# A nanobody on the surface of a bacterial cytochrome

The surface covered by this nanobody was a patchwork of helices and loops, with exposed aromatic side chains lying among acidic and basic ones. It belonged to a C-type cytochrome from a Chloroflexota bacterium. Every structure and binding effect described here was computed, and none was measured.

The target sequence: MLSATAKWGFALILVLLLTGCADWSEFSRRVENPYPGDVAVVARGNTLYVAQGCAVCHGEKGAGNGPEAARLPVPPPDFTNRERMITRSDPDLFWAIVRGRERGQMPAYAEKLSENEIWDLVNYLRSLYQ

The starting nanobody: QVQLQESGGGTVQPGGSLKLSCSAAPEIASRIVAYGWFRQAPGQEREFVAGILRDGDNTYYADSVKGRFTISRDNAMNAVYLQMNSVKAEDTAVYYCAALAVRFSRGSGRLYDYWGQGTQVTVSS

Backbone model:
């Protein structure tokens, strides 16, 4: 069970990791989800989720239980967990896909996917806890 | 080494136009995920002006320049541009080209930025 102190420490660590690029904070917040919850966008995101192999770690239904999940040093997030997902903003999810996660061994997708395709994925991920 | 190179700065009259250019060195260009223009007037903090994702069509602007400035990019030339229209005295500043890039480590990326040396834009009668 994560204590309230550990939960706050996690958020502070993320903020500190971003201080090296702090000038970009205004830009990053302005990068907004253009079609939140759009059915066609969600459908395209599902297609990309499959095509990009996201399920290998995150599971076919996004539960963090893919066949490679047990090999990871940090468990992949469970996108079906509404409580955890609603604490993350749409830009937070977008930039996580752009840059990947070093500790979770999630690859960066900035070179593989367009901005709109990454938004398709973000909207699909949001659909998984509905 | 110079990894981003600005050009096109100079003096322009109020209401006039100026186009800034920036080229990214080939060594970093494939890792770039976003280009930005920032500016710094004397005695002030550097501020965001405009940004664009390398592989996105959407453009983003500070409120002070929205409708007057346009950012664009040419990925084949590893270049980014800032078209400055209807310039005002308060646009006088050193303008910096910047790039946000991903650096891979053990199958994961970390964001890293590069900055040009700046080009002076002066708006005066």
């Amino acid at each position: 069970m994560l204590s309230a102190t550990a939960k706050w420490g996690f958020a502070l660590i993320l903020v500190l990791l971003l201080t090296g690029c702090a000038d970009w904070s205004e830009f990053s917040r302005r990068v907004e989800n253009p079609y939140p919850g759009d059915v066609a966008v969600v459908a395209r995101g599902n297609t990309l989720y499959v095509a990009q192999g996201c399920a290998v770690c995150h599971g076919e239904k996004g539960a963090g239980n893919g066949p490679e999940a047990a090999r990871l040093p940090v468990p992949p997030p469970d996108f079906t967990n509404r409580e955890r997902m609603i604490t993350r903003s749409d830009p937070d999810l977008f930039w996580a896909i752009v840059r990947g996660r070093e500790r979770g061994q999630m690859p960066a997708y900035a070179e593989k996917l367009s901005e709109n395709e990454i938004w398709d994925l973000v909207n699909y991920l949001r659909s998984l806890y509905q | 080494q110079v990894q981003l190179q600005e050009s096109g700065g100079g003096t322009v009259q109020p209401g006039g136009s100026l186009k800034l250019s920036c080229s990214a060195a080939p060594e970093i260009a494939s890792r770039i995920v976003a280009y930005g223009w920032f500016r710094q007037a004397p005695g002030q903090e550097r501020e965001f002006v405009a940004g664009i994702l390398r592989d996105g069509d959407n453009t983003y602007y500070a409120d002070s320049v929205k409708g007057r400035f346009t950012i664009s990019r040419d990925n084949a030339m590893n270049a980014v541009y800032l078209q400055m229209n209807s310039v005002k005295a308060e646009d006088t500043a050193v303008y910096y080209c910047a790039a946000l890039a991903v650096r891979f480590s053990r199958g994961s990326g970390r964001l890293y930025d590069y900055w040009g040396q700046g080009t002076q834009v002066t708006v005066s009668s």

Residues are numbered sequentially along each chain, without an antibody scheme. At the start, the nanobody's framework and CDR3 loop met the target's Asp23 and Trp24, and CDR3 also reached the stretch around Arg99. CDR2 lay across the target's Phe27, Trp95 and Glu115. All swaps were in the binder, and each variant was built on, and compared with, the best design so far.

## Variant 1

Leu53Phe/Asp55Glu/Val102Leu was predicted to strengthen binding. In CDR2, Phe53 kept leucine's contacts with the target's Phe27, Phe94, Trp95 and Glu115 and added Val31, plausibly because a broad ring suited that aromatic patch. Where Asp55 had only grazed the surface, Glu55 rested on the target's Ser114 and formed a main-chain hydrogen bond with Glu115.

In CDR3, the longer Leu102 settled against the target's Arg99 and Ala108, which valine had hardly reached. All three swaps were carried forward, although their contributions could not be separated.

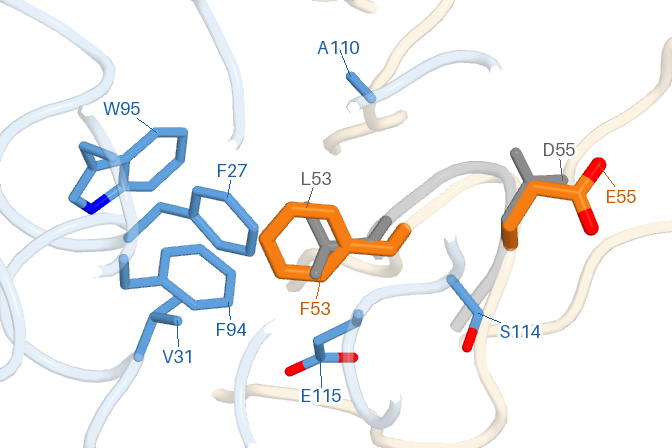
Leu53Phe and Asp55Glu, with old side chains in gray, new ones in orange and target residues, including Phe27, Trp95 and Glu115, in blue. Only one of the repeated predictions is pictured each time, with dashes for its possible hydrogen bonds; the description keeps to bonds found in a majority of the models.

## Variant 2

Ile52Val/Leu100Asp/Gly109Arg made the nanobody much less likely to bind, by the model. Position 52 stayed peripheral. In CDR3, Asp100 kept leucine's contact with the target's Trp24, lost Cys21 and formed a salt bridge with Arg99. Arg109 traded glycine's main-chain bond with that arginine for a salt bridge to the target's Glu111.

The binder shifted, and its Glu55 lost the bond to the target's Glu115. New charge pairs apparently could not repay the disturbance, and the swaps were dropped.

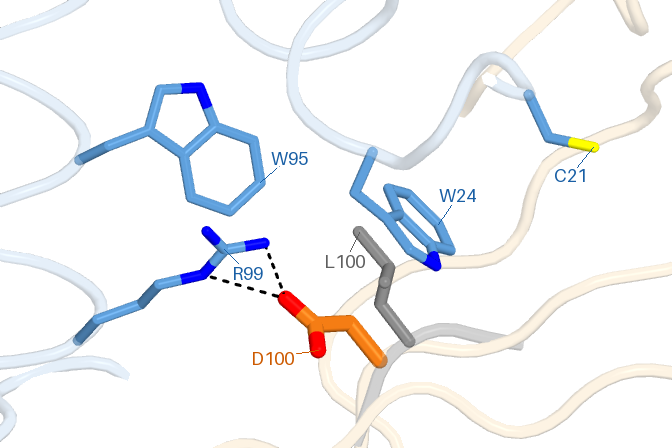
Leu100Asp with the target's Cys21, Trp24, Trp95 and Arg99.

## Variant 3

With Phe104Pro/Asp113Glu, both in CDR3, predicted binding grew stronger. Asp113 had touched the target's Cys21 and sat near the like charge of Asp23. The longer Glu113 lay against the target's Trp24 instead, which may have eased repulsion.

Pro104 gave up phenylalanine's contact with the target's Glu111, and the binder's Leu102 moved onto that residue from Arg99. Proline may also have stiffened the loop. This became the best design so far.

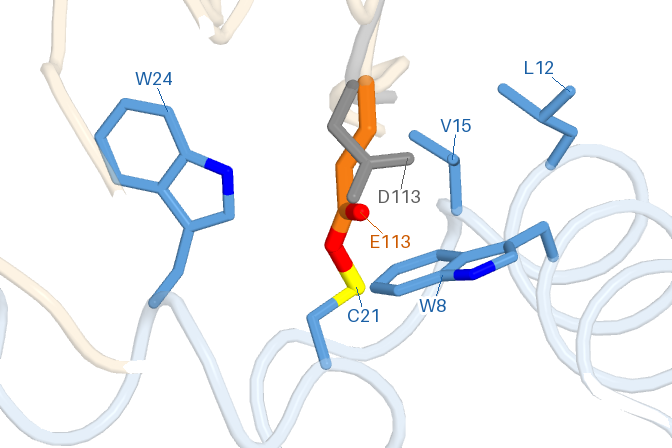
Asp113Glu near the target's Cys21 and Trp24, with the old binder laid onto the new pose.

## Variant 4

Phe53Asn/Glu55Arg/Ala98Glu was predicted to weaken binding sharply. The model could not place the binder reliably, so only the old contacts offered clues. Asparagine removed the ring from the target's aromatic patch, arginine reversed a charge beside its Ser114, and glutamate put an acid where CDR3's small Ala98 had met its Trp24. Any of these could have hurt, and none was kept.

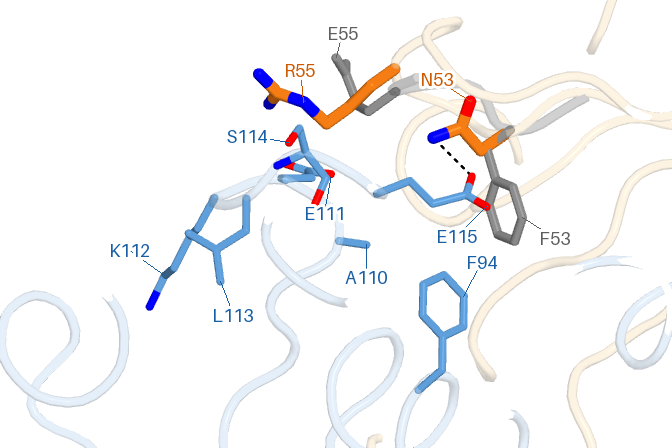
Phe53Asn and Glu55Arg with the target's Phe94, Ser114 and Glu115.

## Variant 5

For Tyr60Phe/Gly107Thr, the model predicted much weaker binding, and no dependable complex emerged. CDR2's Tyr60 had lain across the target's Phe27, Arg30 and Val31 while hydrogen-bonding to Glu115. Phenylalanine lacked the hydroxyl for that bond. However, the branched threonine could also have strained CDR3, where Gly107 had just brushed the target's Ala108. Both were discarded.

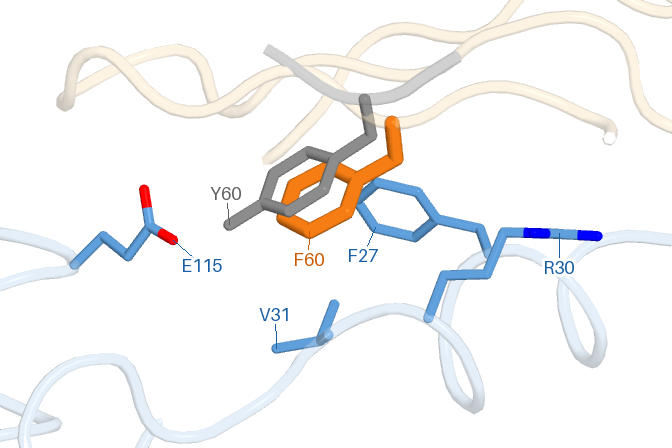
Tyr60Phe with the target's Phe27, Arg30, Val31 and Glu115.

## Variant 6

Asn58Asp/Tyr112Glu left the nanobody far less likely to bind, by the model, and its position was uncertain. CDR2's Asn58 had hydrogen-bonded to the target's Glu115 and Asn116. Aspartate would have removed a donor and set one acid beside another. Tyr112 had no lasting target contact, though it might have supported CDR3. The pair was set aside.

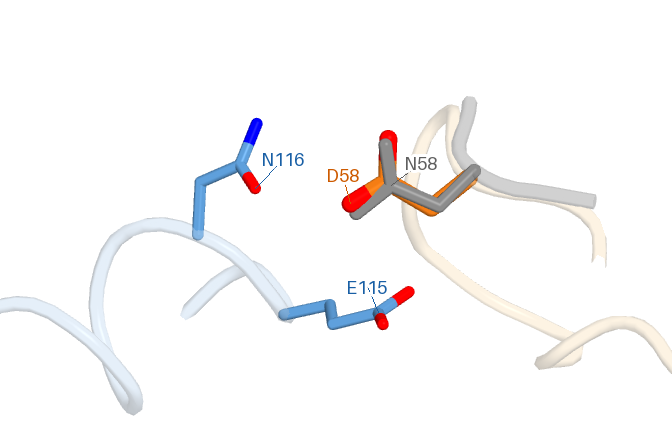
Asn58Asp with the target's Glu115 and Asn116.

## Variant 7

Arg103Gly/Gly107Phe was predicted to strengthen binding. Position 103 had no regular target contact before or after. Position 107, formerly almost clear of the surface, now laid a ring on the target's Gln105, Met106 and Pro107.

The binder's neighboring Arg106 also met the target's Pro107 and hydrogen-bonded to the backbone of Ala108. The binder's Gly109 lost its backbone-to-backbone pairing with the target's Arg99 but still bonded to that residue. CDR3 seemed to have gained a foothold, perhaps helped by a flexible Gly103, and both swaps were carried forward.

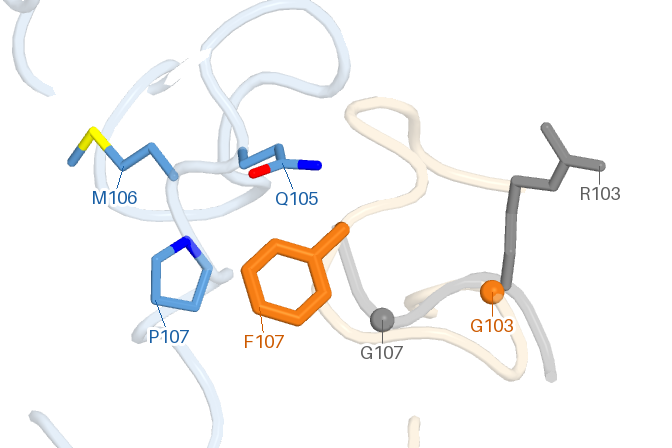
Gly107Phe and Arg103Gly with the target's Gln105, Met106 and Pro107, the old binder laid onto the new pose.

## Variant 8

Predicted binding fell steeply with Tyr60Val/Gly109Asn. Val60 still touched the target's Phe27, Arg30 and Val31 but no longer reached Glu115. Asn109 lay against the target's Arg101 and Glu102, without glycine's bond to Arg99. Nearby, the binder's Tyr61 lost its bond to the target's Arg30. The lost polar anchors were a likely cost, and neither swap stayed.

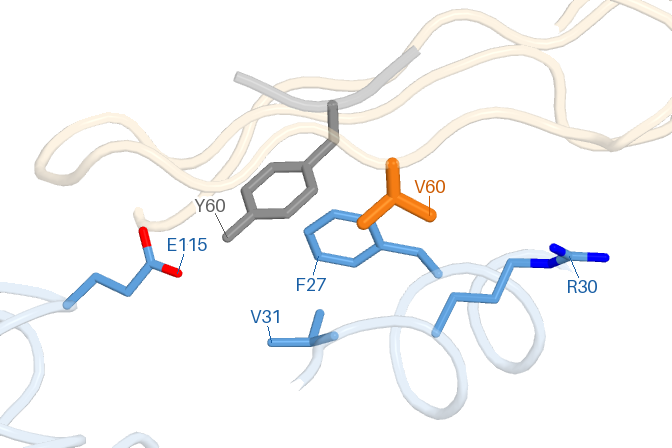
Tyr60Val with the target's Phe27, Arg30, Val31 and Glu115.

## Variant 9

The model judged Ser30Thr/Phe53Trp less likely to bind. Position 30, in CDR1, remained marginal. Trp53 covered the same target residues as phenylalanine and added a hydrogen bond to Glu115. Yet the binder's Glu55 lost its main-chain bond to that residue, and its Asp63 lost a salt bridge with the target's Arg30. The bigger ring may have nudged its neighbors out of place, and the variant was dropped.

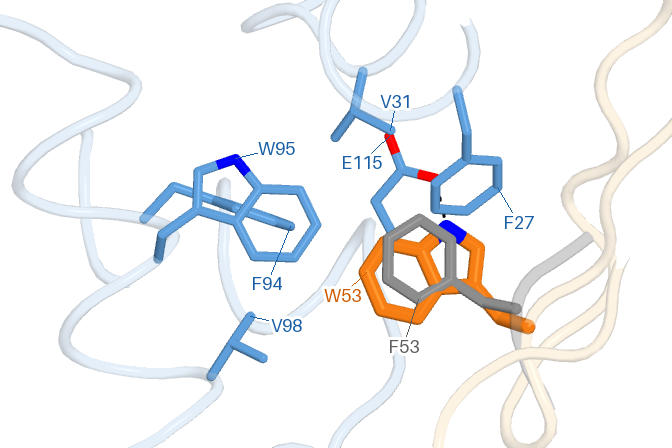
Phe53Trp with the target's Phe27, Phe94, Trp95 and Glu115.

## Variant 10

Ser30Val/Ala99Met/Phe107Tyr left predicted binding about the same. Positions 30 and 99 had little contact before or after. Tyr107 kept phenylalanine's footing, added the target's Glu102 and made a main-chain bond with Arg101. The binder's Arg31 gained a salt bridge to the target's Glu111, while its Arg106 lost a bond to Ala108. Either ring seemed acceptable at 107, but the best design so far stood.

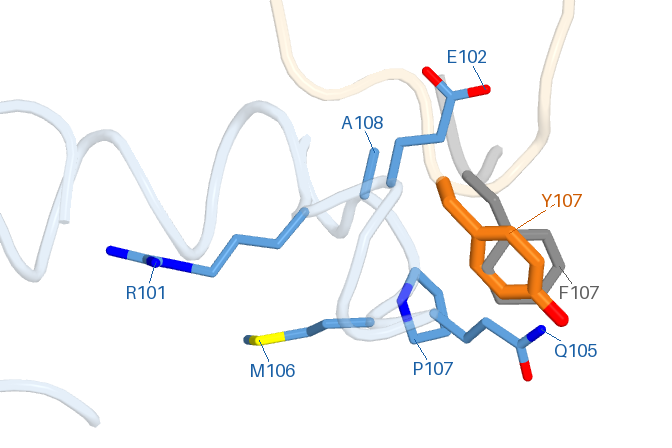
Phe107Tyr with the target's Arg101, Glu102, Gln105, Met106 and Pro107.

## Variant 11

Gly56His/Leu100Ser was predicted to weaken binding greatly, with no trustworthy arrangement of the two proteins. Serine would have left the target's Trp24 without leucine's hydrophobic cover. Histidine added bulk to CDR2 where glycine had skimmed the target's Ser114. Either could have been responsible, and both were dropped.

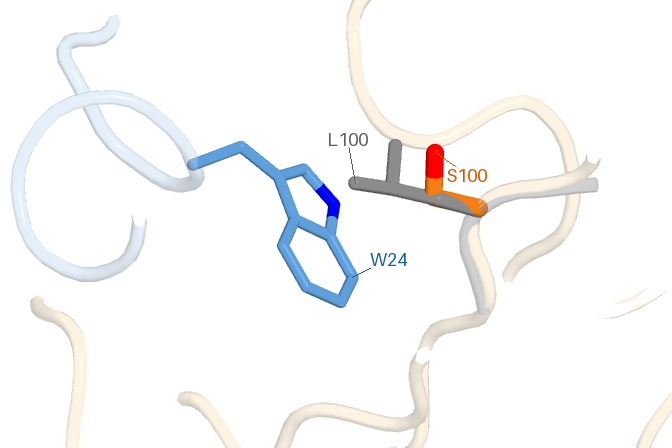
Leu100Ser and the target's Trp24, with the variant laid onto the earlier design's pose.

## Variant 12

By the model, Gly36Phe/Gly109Glu/Arg110Glu was much less likely to bind, and it could not be docked with confidence. Gly36 had sat at the edge of the target's Trp24, perhaps without room for a ring. The glutamates made CDR3 more acidic near the target's Glu102 and replaced the glycine that had bonded to its Arg99. Nothing was retained.

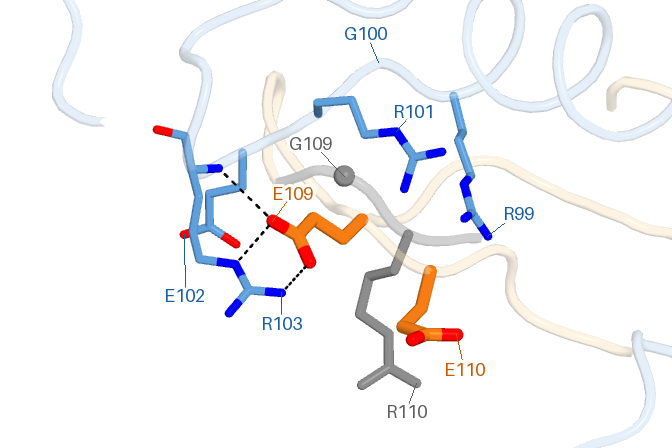
Gly109Glu and Arg110Glu with the target's Arg99, Arg101 and Glu102.

## Variant 13

A large drop in predicted binding followed Gly36Ile/Ser108Thr/Arg110Phe. Ile36 gained contact with the target's Phe27, positions 108 and 110 stayed peripheral, and the binder's Arg106 lost a bond to the target's Ala108. These modest changes did not explain so large an effect. The swaps were discarded.

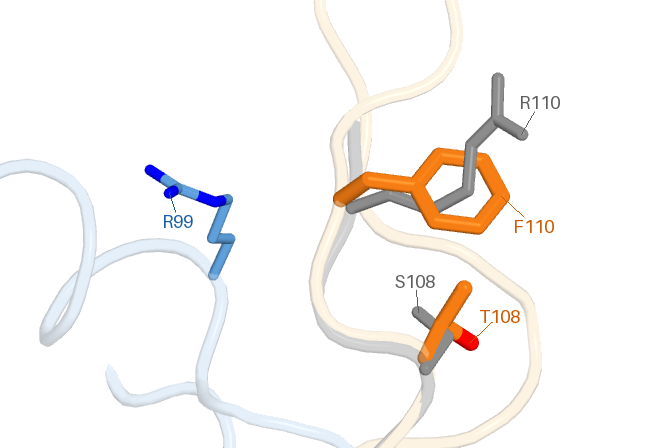
Ser108Thr and Arg110Phe with the target's Arg99.

## Variant 14

Leu102Tyr/Arg106Thr was predicted to weaken binding. Tyr102 kept leucine's contacts with the target's Ala108 and Glu111 and added hydrogen bonds to the backbone of Val98 and Ala110. Thr106, however, lost arginine's hold on the target's Pro107 and Ala108, and the binder's Phe107 came off its patch too.

Losing that foothold probably outweighed both the new bonds and any relief from removing a positive charge near the target's Lys112. The best design so far was unchanged.

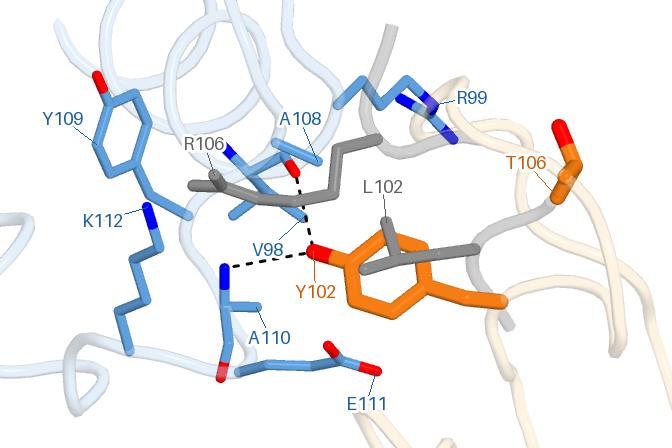
Leu102Tyr and Arg106Thr with the target's Val98, Ala108, Ala110 and Lys112.

## Variant 15

Tyr60Arg/Leu100Met/Gly109Glu came out far less likely to bind, by the model. Arg60 kept much of tyrosine's packing and formed a salt bridge with the target's Glu115. Met100 reached the target's Trp95 as well as Trp24, and Glu109 retained the backbone bond to Arg99.

The binder's Asn58 no longer packed on the target's Glu115, and its Arg106 lost a bond to Ala108, but the contacts gave no clear account of the decline. The variant was set aside.

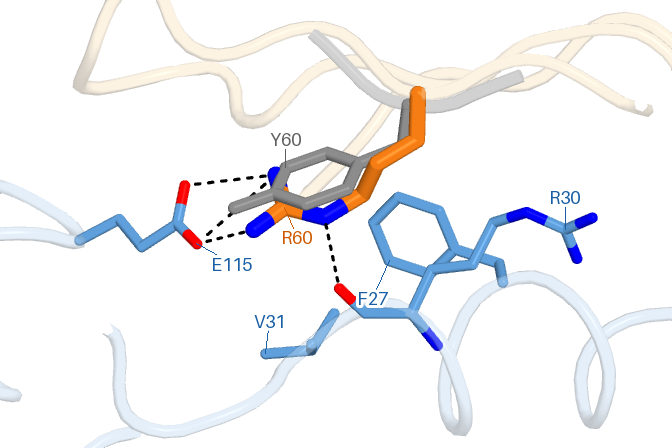
Tyr60Arg with the target's Phe27, Arg30, Val31 and Glu115.

## Variant 16

With Tyr60Leu/Leu100Ser/Ser108Glu, predicted binding was far weaker and the complex poorly defined. Leucine could not supply tyrosine's hydrogen bond to the target's Glu115, serine offered little to its Trp24, and glutamate brought an acid near its Glu102. All were plausible costs, and none of the swaps was kept.

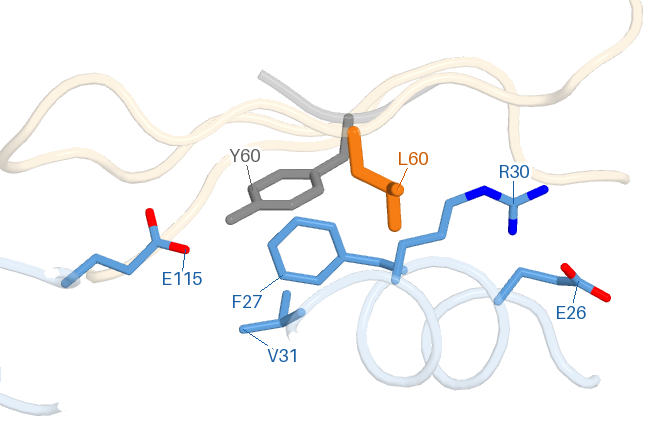
Tyr60Leu with the target's Phe27, Arg30 and Glu115, the variant laid onto the earlier design's pose.

## Variant 17

Tyr60Lys/Leu100Val/Gly109Asp was predicted to weaken binding severely, leaving no reliable placement. Lysine could complement the target's Glu115 but lacked tyrosine's flat face. Valine shortened the reach toward the target's Trp24, and aspartate may have constrained the backbone near its Arg99. These swaps were also dropped.

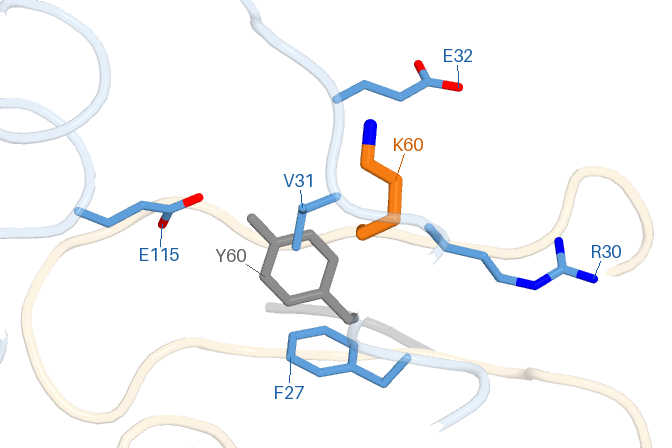
Tyr60Lys with the target's Phe27, Arg30, Val31 and Glu115.

## What this target wants

The best design overall was variant 7, which carried Leu53Phe/Asp55Glu/Val102Leu/Arg103Gly/Phe104Pro/Gly107Phe/Asp113Glu. It had a confidently modeled interface and was predicted to bind far more strongly than the starting nanobody.

Its sequence: QVQLQESGGGTVQPGGSLKLSCSAAPEIASRIVAYGWFRQAPGQEREFVAGIFREGDNTYYADSVKGRFTISRDNAMNAVYLQMNSVKAEDTAVYYCAALALGPSRFSGRLYEYWGQGTQVTVSS

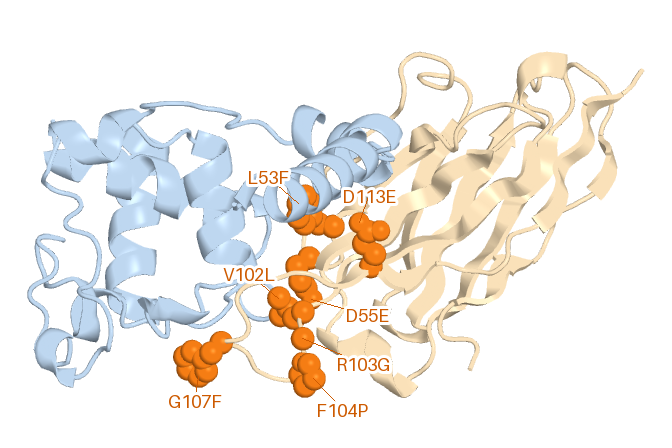
The whole final complex, with the target in pale blue, the binder in pale orange and side chains that differ from the start as orange spheres.

The predictions favored aromatic rings at three binder positions: Phe53 on the target's aromatic patch, Tyr60 spanning its Phe27, Arg30 and Glu115, and phenylalanine or tyrosine at 107 over its Gln105 to Pro107. They also favored Leu100 and Glu113 against the target's Trp24, and Leu102 beside its Ala108.

Around these, the preferred polar anchors were the binder's Glu55 and Asn58 at the target's Glu115, Arg106 at its Ala108, and Gly109 at its Arg99. The untouched framework supplied salt bridges from Arg46 to the target's Asp23 and from Asp63 to its Arg30.

The predictions argued against replacing the binder's Tyr60, Leu100 or Gly109, enlarging Gly36 or Phe53, and placing new acids beside the target's own. Because swaps always came in groups, these were patterns rather than isolated effects. Across them, the model favored filling out the surface while preserving existing anchors, and an extra hydrogen bond or salt bridge was not enough by itself.